# Interface replacements in a minibinder against a DUF1573 protein

The target is a DUF1573 domain-containing protein from Bacteroidota.

Target sequence: MKKFFLFFAVLFATSTLSNAQGVIKFKAESHDFGKIDEGTQATYTFEFTNTGTAPVVIANAQPSCGCTTPDWTKEPVLPGKTGKVTASYNSTGRPGVFNKTITVISNAETPQIALTIKGEVTPKGAEAPAAAPAAAPTVSKTPAAAPAPAAAKKAKKS

Starting binder sequence: GISDAELYERLLELYRRYKRRENRDAEAFLEFAEDVLREGLRHGLLMAAMQYVMEVMPMNFQDASPEERRYLRRELRRRFRRFRRLAAQQ

Here is the predicted structure of the unmutated complex.
């Protein structure tokens, strides 16, 4: 805490009459996938608007578990423009209810914002016998359509 | 003079050009930073330009060594001082 304050105090003393600040406003901070079949790669994109007066830069998005893969807008999001944070949940081997968090870290007025994804994973072989009503098959069943999480370290290609 | 919004659009284009470079080491970033500072100086918005550089710098050097980050901070401070002096002469 004191180390960060000393760095900013030096720059603050010499540079600023600017009160410009980025402000992240998400349309929604939580998403419920409902019931999904085990093996589904469940993906949702959280959209935000920069309602502030300076650019917003997302530094990182940290998931609460390795079962969730985040992605986010890498360019500065200018005032009045929109940005995205995507969460992709791997349900393979994880039957039951889930509730996972992604912490978005930025230079905005609220520097850490928690986004939540939740749902219920139906185990393989848990489906009812063939006497099901006509409306039963509305759930997505595409276990191979999920994007593979790239285990890429941040590339320093220069 | 241009508006802050118009300035930010120009600075974003400079940032995109920098991100398209194959080599994005500290020297490449310092070249980009000077372009940003020149644009800000030209339009009487040097302080906004300096803030822009400081806000985008950390995300581009997350994996850099402490030595490279220290070098970059030192060289940015030198450039900020130089451009502040140039602005005072206007």
């Amino acid at each position: 805490m004191k180390k960060f304050f000393l760095f900013f105090a030096v720059l603050f003393a010499t540079s600023t009459l600017s009160n410009a600040q980025g402000v992240i406003k998400f349309k929604a901070e939580s998403h419920d996938f409902g019931k999904i079949d085990e093996g589904t790669q469940a993906t949702y994109t959280f959209e935000f608007t920069n309602t502030g007066t300076a650019p917003v830069v997302i530094a990182n998005a940290q998931p609460s578990c390795g079962c969730t893969t985040p992605d986010w807008t890498k360019e500065p999001v200018l005032p009045g423009k929109t940005g995205k944070v995507t969460a992709s949940y791997n349900s393979t081997g994880r039957p039951g209810v889930f509730n996972k968090t992604i912490t978005v870290i930025s230079n905005a007025e609220t520097p850490q914002i928690a986004l939540t994804i939740k749902g219920e994973v139906t185990p393989k072989g848990a489906e009812a016998p063939a006497a099901a009503p006509a409306a039963a098959p509305t759930v997505s069943k595409t276990p191979a359509a999920a994007p593979a999480p790239a285990a890429a370290k941040k590339a320093k290609k220069s | 003079g241009i508006s802050d919004a118009e300035l930010y659009e120009r600075l974003l284009e400079l940032y995109r050009r920098y991100k398209r470079r194959e080599n994005r080491d500290a020297e490449a970033f310092l070249e980009f930073a000077e372009d940003v500072l020149r644009e800000g100086l030209r339009h009487g918005l040097l302080m906004a330009a300096m803030q822009y550089v400081m806000e985008v710098m950390p995300m581009n050097f997350q994996d850099a060594s402490p030595e490279e980050r220290r070098y970059l901070r030192r060289e940015l401070r030198r450039r900020f001082r130089r451009f502040r002096r140039l602005a005072a002469q206007q």

All structures and effects on binding described here are predicted by computation, and none has been measured.

## Y8I and V56W

The starting sequence is the first working design. Its Y8, in helix 1, lies against target A54, P55, L78 and P79, while V56, in helix 3, only grazes target V57 and P76. With Y8I and V56W together, predicted binding is weaker. The mutant cannot be placed reliably on the target, and either the lost ring at position 8 or the added bulk at 56 could be responsible.

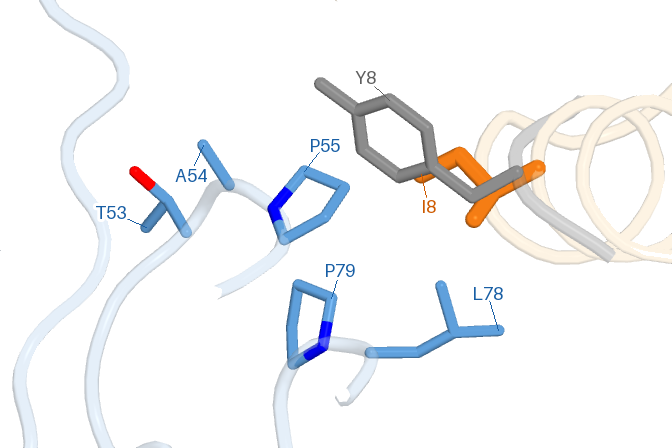
Y8I overlaid on the earlier pose, with the old side chain in gray, the new one in orange and target T53, A54, P55, L78 and P79 in blue. Each close-up shows one of several predicted models, with close polar atoms joined by dashes; some don't hold up in repeat predictions, and the text doesn't count them.

## L12K and E22S

Binder L12, in helix 1, rests on target P76 and L78, whereas the binder's loop residue E22 has no consistent partner. Combining L12K with E22S is predicted to diminish binding. No dependable complex emerges. Placing a charge against two nonpolar residues is the likelier cause, although the replacements are not tested separately.

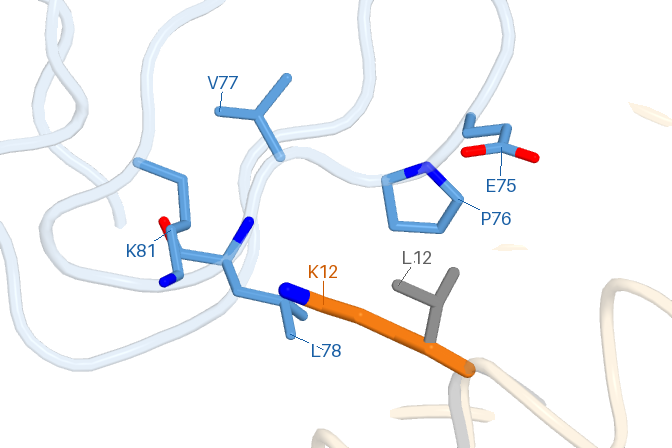
L12K superimposed on the earlier pose, beside target E75, P76, V77, L78 and K81.

## M59W

M59W substitutes an indole for the flexible helix 3 methionine that contacts target V57. This mutant is expected to be a weaker binder. Its position on the target is uncertain, but a large, rigid ring may not fit where methionine can bend.

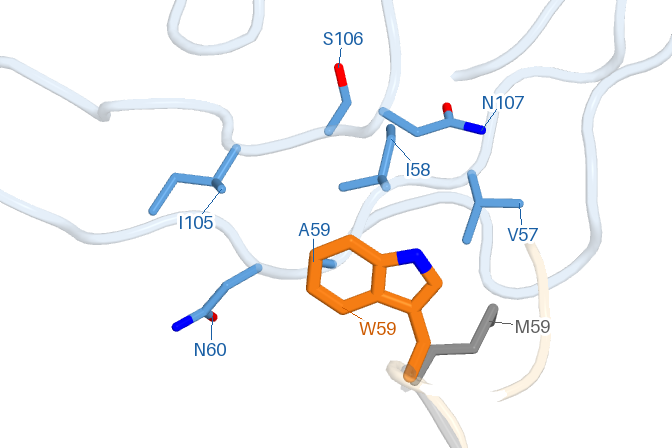
M59W laid onto the earlier pose, with target V57, I58, A59, N60, I105, S106 and N107.

## Q62W

Q62, in a binder loop, hydrogen-bonds to the backbone of target A59, a strand residue. The replacement Q62W is predicted to be deleterious. The new contacts cannot be assigned, though tryptophan probably fails to reproduce the bond made by the slender glutamine amide.

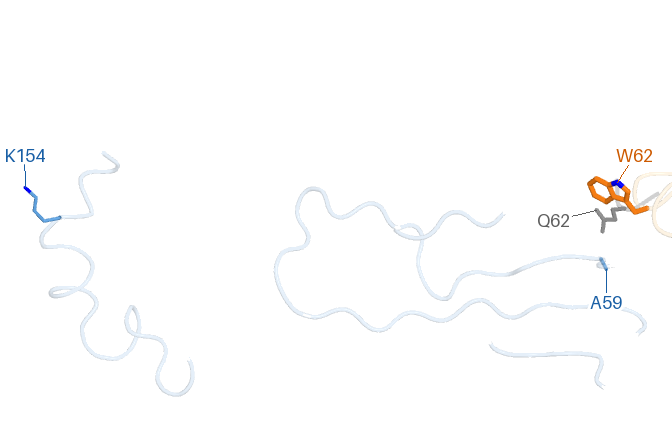
Q62W shown with target A59 and K154.

## Y8M

Y8M removes the binder ring that spans target A54, P55, L78 and P79. Predicted binding is weaker, and no clear binding mode is found. Because methionine is also hydrophobic, the result suggests that shape matters: a flat aromatic face stacks well against proline rings.

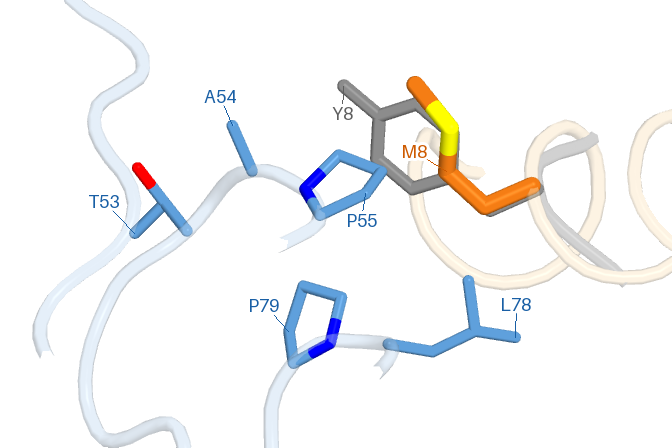
Y8M overlaid on the earlier pose, among target T53, A54, P55, L78 and P79.

## Q62P

Q62P puts proline in place of the loop glutamine that bonds to the target A59 backbone. The replacement is predicted to diminish binding and leaves the placement of the binder in doubt. Proline has no side-chain amide and also restricts the loop. As with Q62W, loss of the hydrogen bond is a plausible cause.

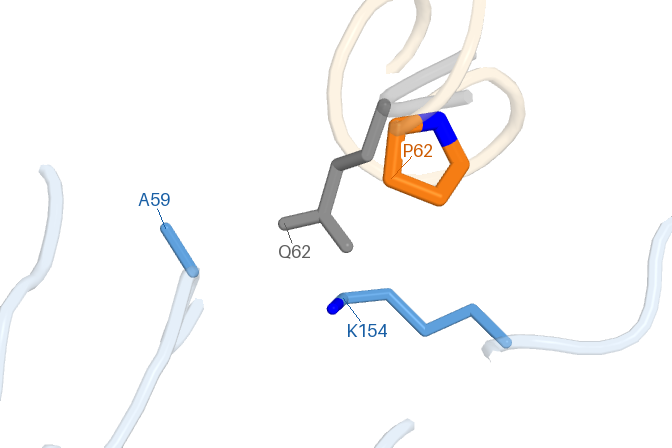
Q62P superimposed on the earlier pose, near target A59 and K154.

## L12F and M59S

L12F enlarges the binder residue on target P76 and L78, and M59S shrinks the one on target V57. The pair is predicted to be deleterious, so the starting sequence remains the working design. With no trustworthy model of the complex, crowding at position 12 and lost nonpolar contact at 59 both remain possible.

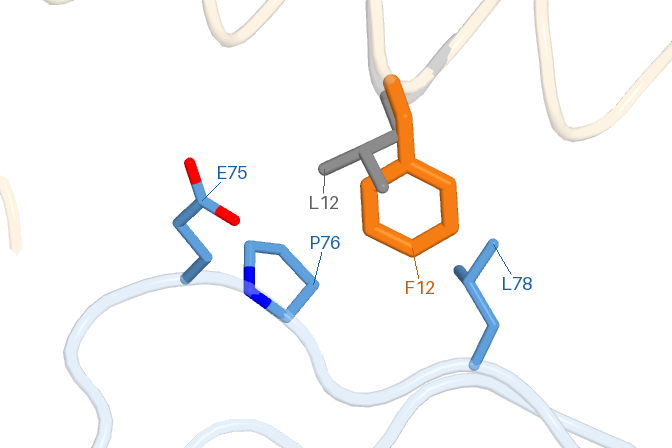
L12F laid onto the earlier pose, with target E75, P76 and L78.

## M47P and M59V

Both replacements fall in binder helix 3, where M47 makes no lasting contact with the target and M59 touches target V57. With M47P and M59V, predicted binding is much stronger, and this mutant becomes the working design.

The binder shifts on the target, and V59 now meets both target V57 and A59. A compact, branched side chain may let the helix settle against these small nonpolar residues. P47 has no steady target contact either, but it could alter the helix and contribute to the shift, so neither replacement can take sole credit.

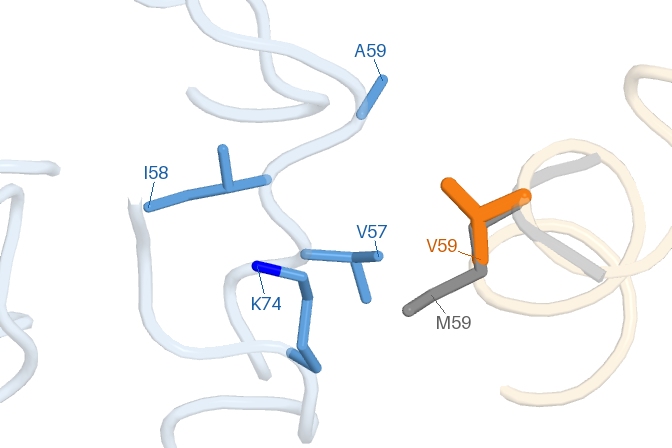
M59V shown with target V57, I58, A59 and K74.

## R16Y

R16, in binder helix 1, lies along target E75 and forms a salt bridge with it. The R16Y mutant is expected to be a much weaker binder than the new working design. It has no well-defined bound position. Tyrosine is uncharged, so the missing ion pair is the likely reason.

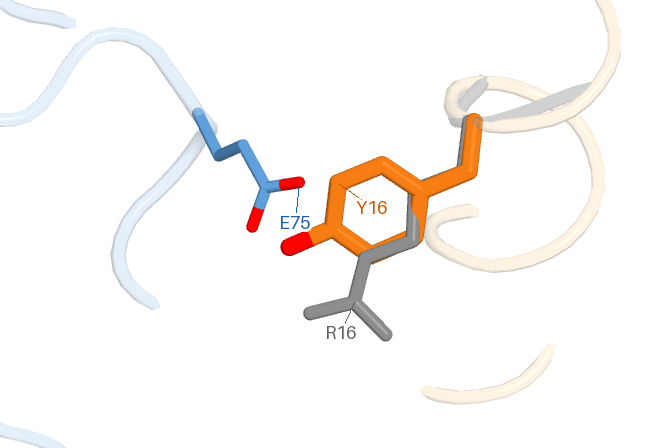
R16Y overlaid on the earlier pose, next to target E75.

## E9N and Q51W

In the working design, E9 of helix 1 leans on target L78, and Q51 of helix 3 hydrogen-bonds to the backbone of target A20. Together, E9N and Q51W are predicted to diminish binding sharply. The complex is too uncertain to give contacts. Asparagine may be too short to reach L78, or tryptophan may sacrifice the backbone bond, and the two effects cannot be separated.

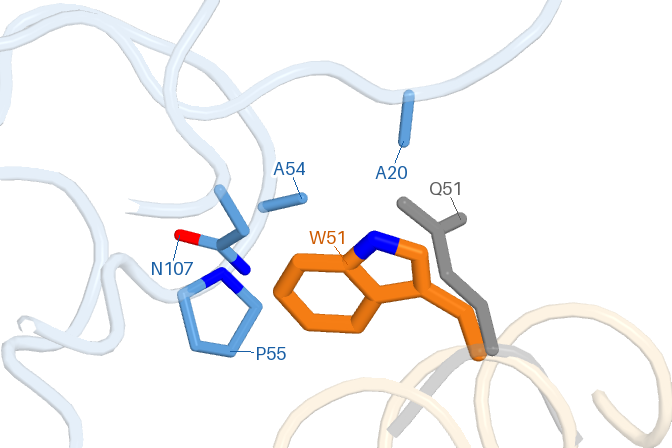
Q51W superimposed on the earlier pose, with target A20, A54, P55 and N107.

## Y52F

Y52F removes the hydroxyl from a helix 3 ring that sits against target P55 and P76. The replacement is predicted to be beneficial and joins the working design. F52 keeps both proline contacts, and binder L12 regains a contact with target P76. The ring appears to do the useful work here, while a hydroxyl may be costly to bury on this nonpolar surface.

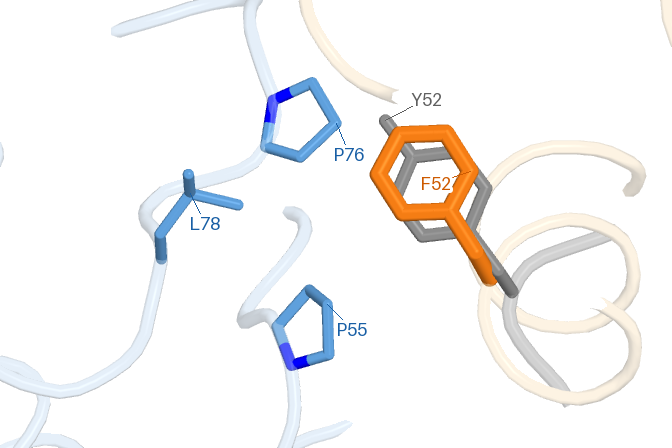
Y52F shown with target P55, P76 and L78.

## L12M and V59F

Binder L12 contacts target P76 and L78, and binder V59 contacts target V57 and A59. Predicted binding is much weaker with L12M and V59F. Both new side chains keep those partners, M12 also reaches target E75, and the binder shifts. The contacts alone do not explain the loss. Phenylalanine may displace helix 3, which would agree with M59W, but L12M could also contribute.

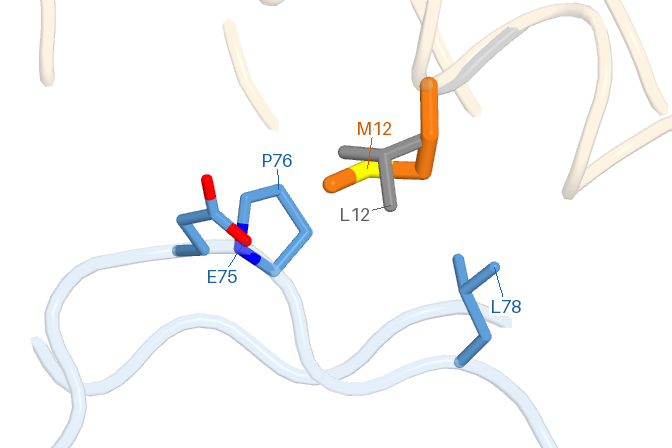
L12M with the old binder laid onto the new pose, beside target E75, P76 and L78.

## V56M

V56M lengthens a helix 3 side chain that only brushes target V57 and P76. The mutant is expected to be a weaker binder. M56 makes fuller contact with both residues, so the decline is not explained by lost packing. The space may suit only a small side chain, a reading also compatible with the mutant containing V56W.

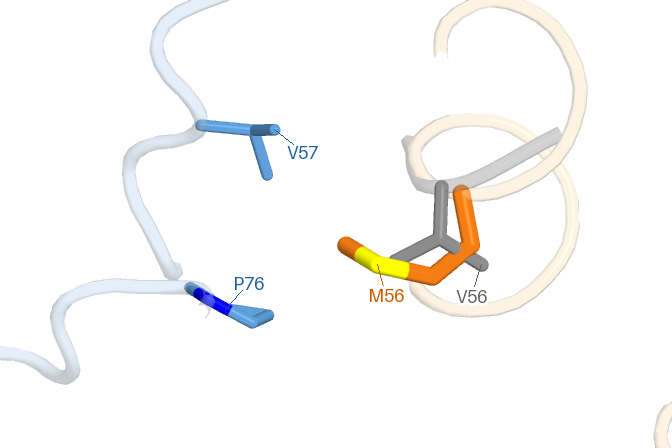
V56M with the old binder laid onto the new pose, near target V57 and P76.

## L12F

L12F, here made alone, puts a ring in place of the leucine on target P76 and L78. It is predicted to be strongly deleterious, and no reliable bound arrangement results. Since the mutants carrying lysine or methionine here also lose ground, the site probably suits the size and branching of leucine, although only phenylalanine is tested in isolation.

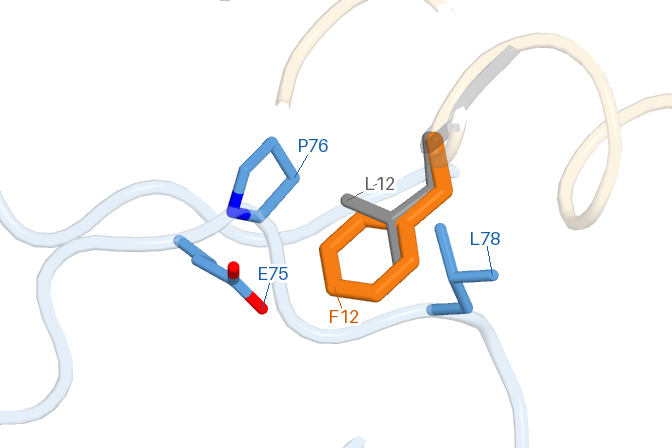
L12F overlaid on the earlier pose, against target E75, P76 and L78.

## R16Y

R16Y is now made in the working design that includes F52, where R16 still forms its salt bridge with target E75. Predicted binding is again much weaker. Y16 touches E75 but cannot pair with its charge, the binder moves, and binder F52 loses contact with target P76. Simple contact with E75 seems to be a poor substitute for the ion pair.

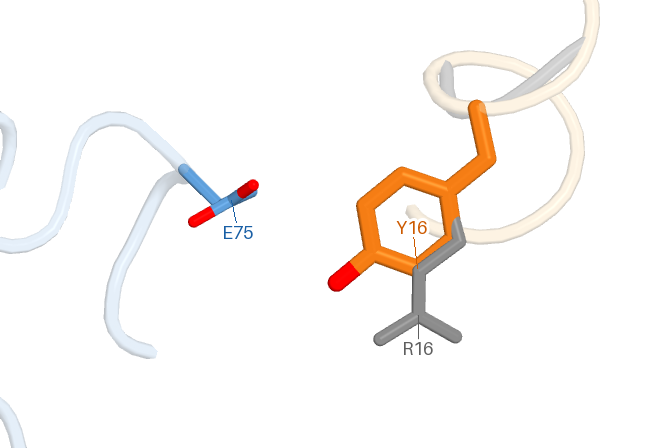
R16Y with the old binder laid onto the new pose, next to target E75.

## E55I

Binder E55, in helix 3, makes only glancing contact with target P55, V57 and N107. E55I is predicted to boost binding and is carried into the working design. I55 fits against all three residues, although binder F52 gives up its contact with target P76. The gain probably comes from exchanging a carboxylate for a branched hydrocarbon beside a largely nonpolar patch.

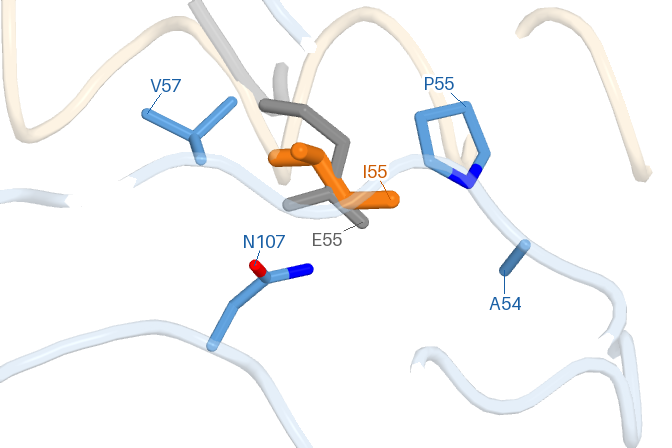
E55I shown with target A54, P55, V57 and N107.

## I55K

I55K places a long, positively charged side chain where isoleucine covers target P55, V57 and N107. This mutant is expected to be a far weaker binder. K55 still touches N107 and forms hydrogen bonds with it, but no longer covers P55 or V57, and binder Y8 loses target A54. The new bonds apparently do not repay the lost nonpolar contact. Both charged residues seen at this position fare worse than isoleucine.

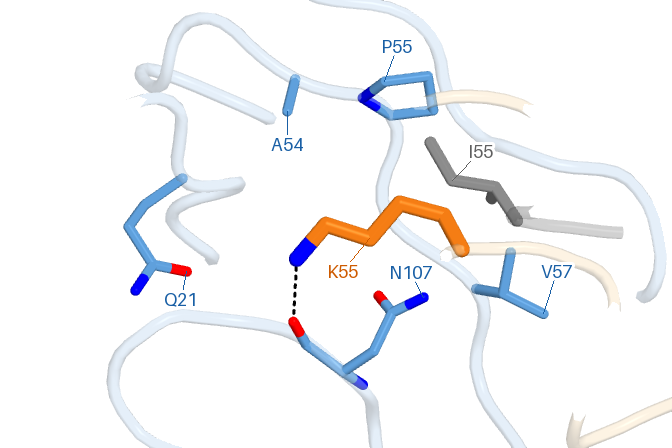
I55K shown with target Q21, A54, P55, V57 and N107.

## F52D

F52D exchanges the helix 3 ring resting on target P55 for a short acidic side chain. The replacement is predicted to diminish binding greatly and is not kept. No credible complex is obtained. Aspartate probably leaves the proline uncovered and brings charge to a surface where even the tyrosine hydroxyl appears unfavorable.

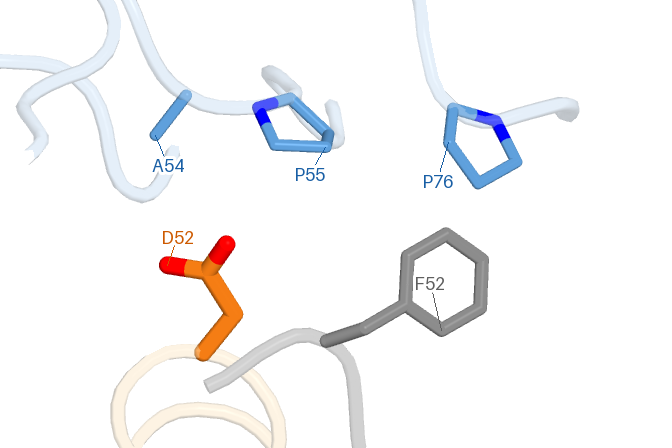
F52D superimposed on the earlier pose, with target A54, P55 and P76.

## The final design and what the predictions favor

The best design of the series carries M47P, Y52F, E55I and M59V. Its predicted binding is much stronger than that of the starting sequence, and its interface is modelled with confidence.

Final binder sequence: GISDAELYERLLELYRRYKRRENRDAEAFLEFAEDVLREGLRHGLLPAAMQFVMIVMPVNFQDASPEERRYLRRELRRRFRRFRRLAAQQ

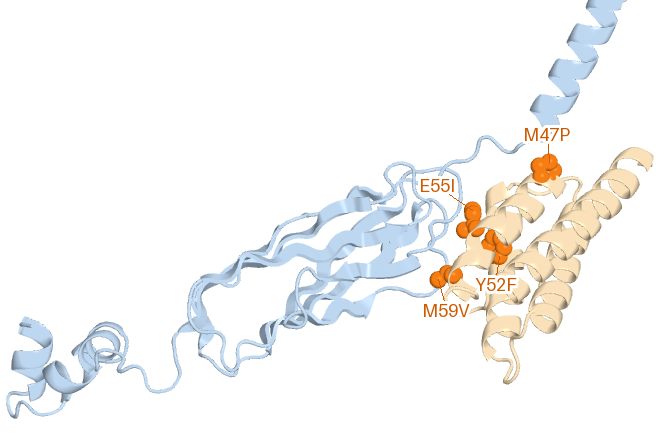
The final complex, with the target in pale blue, the binder in pale orange and the side chains that differ from the start as orange spheres.

The predictions favor a binder that covers the target's proline-rich loops with closely fitting nonpolar side chains. On helix 1, this means an aromatic Y8 against target A54, P55, L78 and P79, and L12 against target P76 and L78, flanked by binder E9 on L78 and Y15 on P76. On helix 3, it means F52 on target P55, a branched I55 on target P55, V57 and N107, and a small V56. A compact V59 covers target V57 and A59, though its benefit is seen only together with P47.

Polar contacts complete the interface. The predictions favor keeping the positive charge of R16 opposite target E75 and the amide of Q62 at the target A59 backbone. Binder Q51 hydrogen-bonds to target S18 and the A20 backbone, but its contribution is not isolated.

The replacements to avoid are those that remove the ring at binder position 8, the salt bridge at 16 or the hydrogen bond at 62, put charge at 52 or 55, or add bulk at 12, 56 or 59. At this interface, additional contacts do not by themselves bring stronger predicted binding.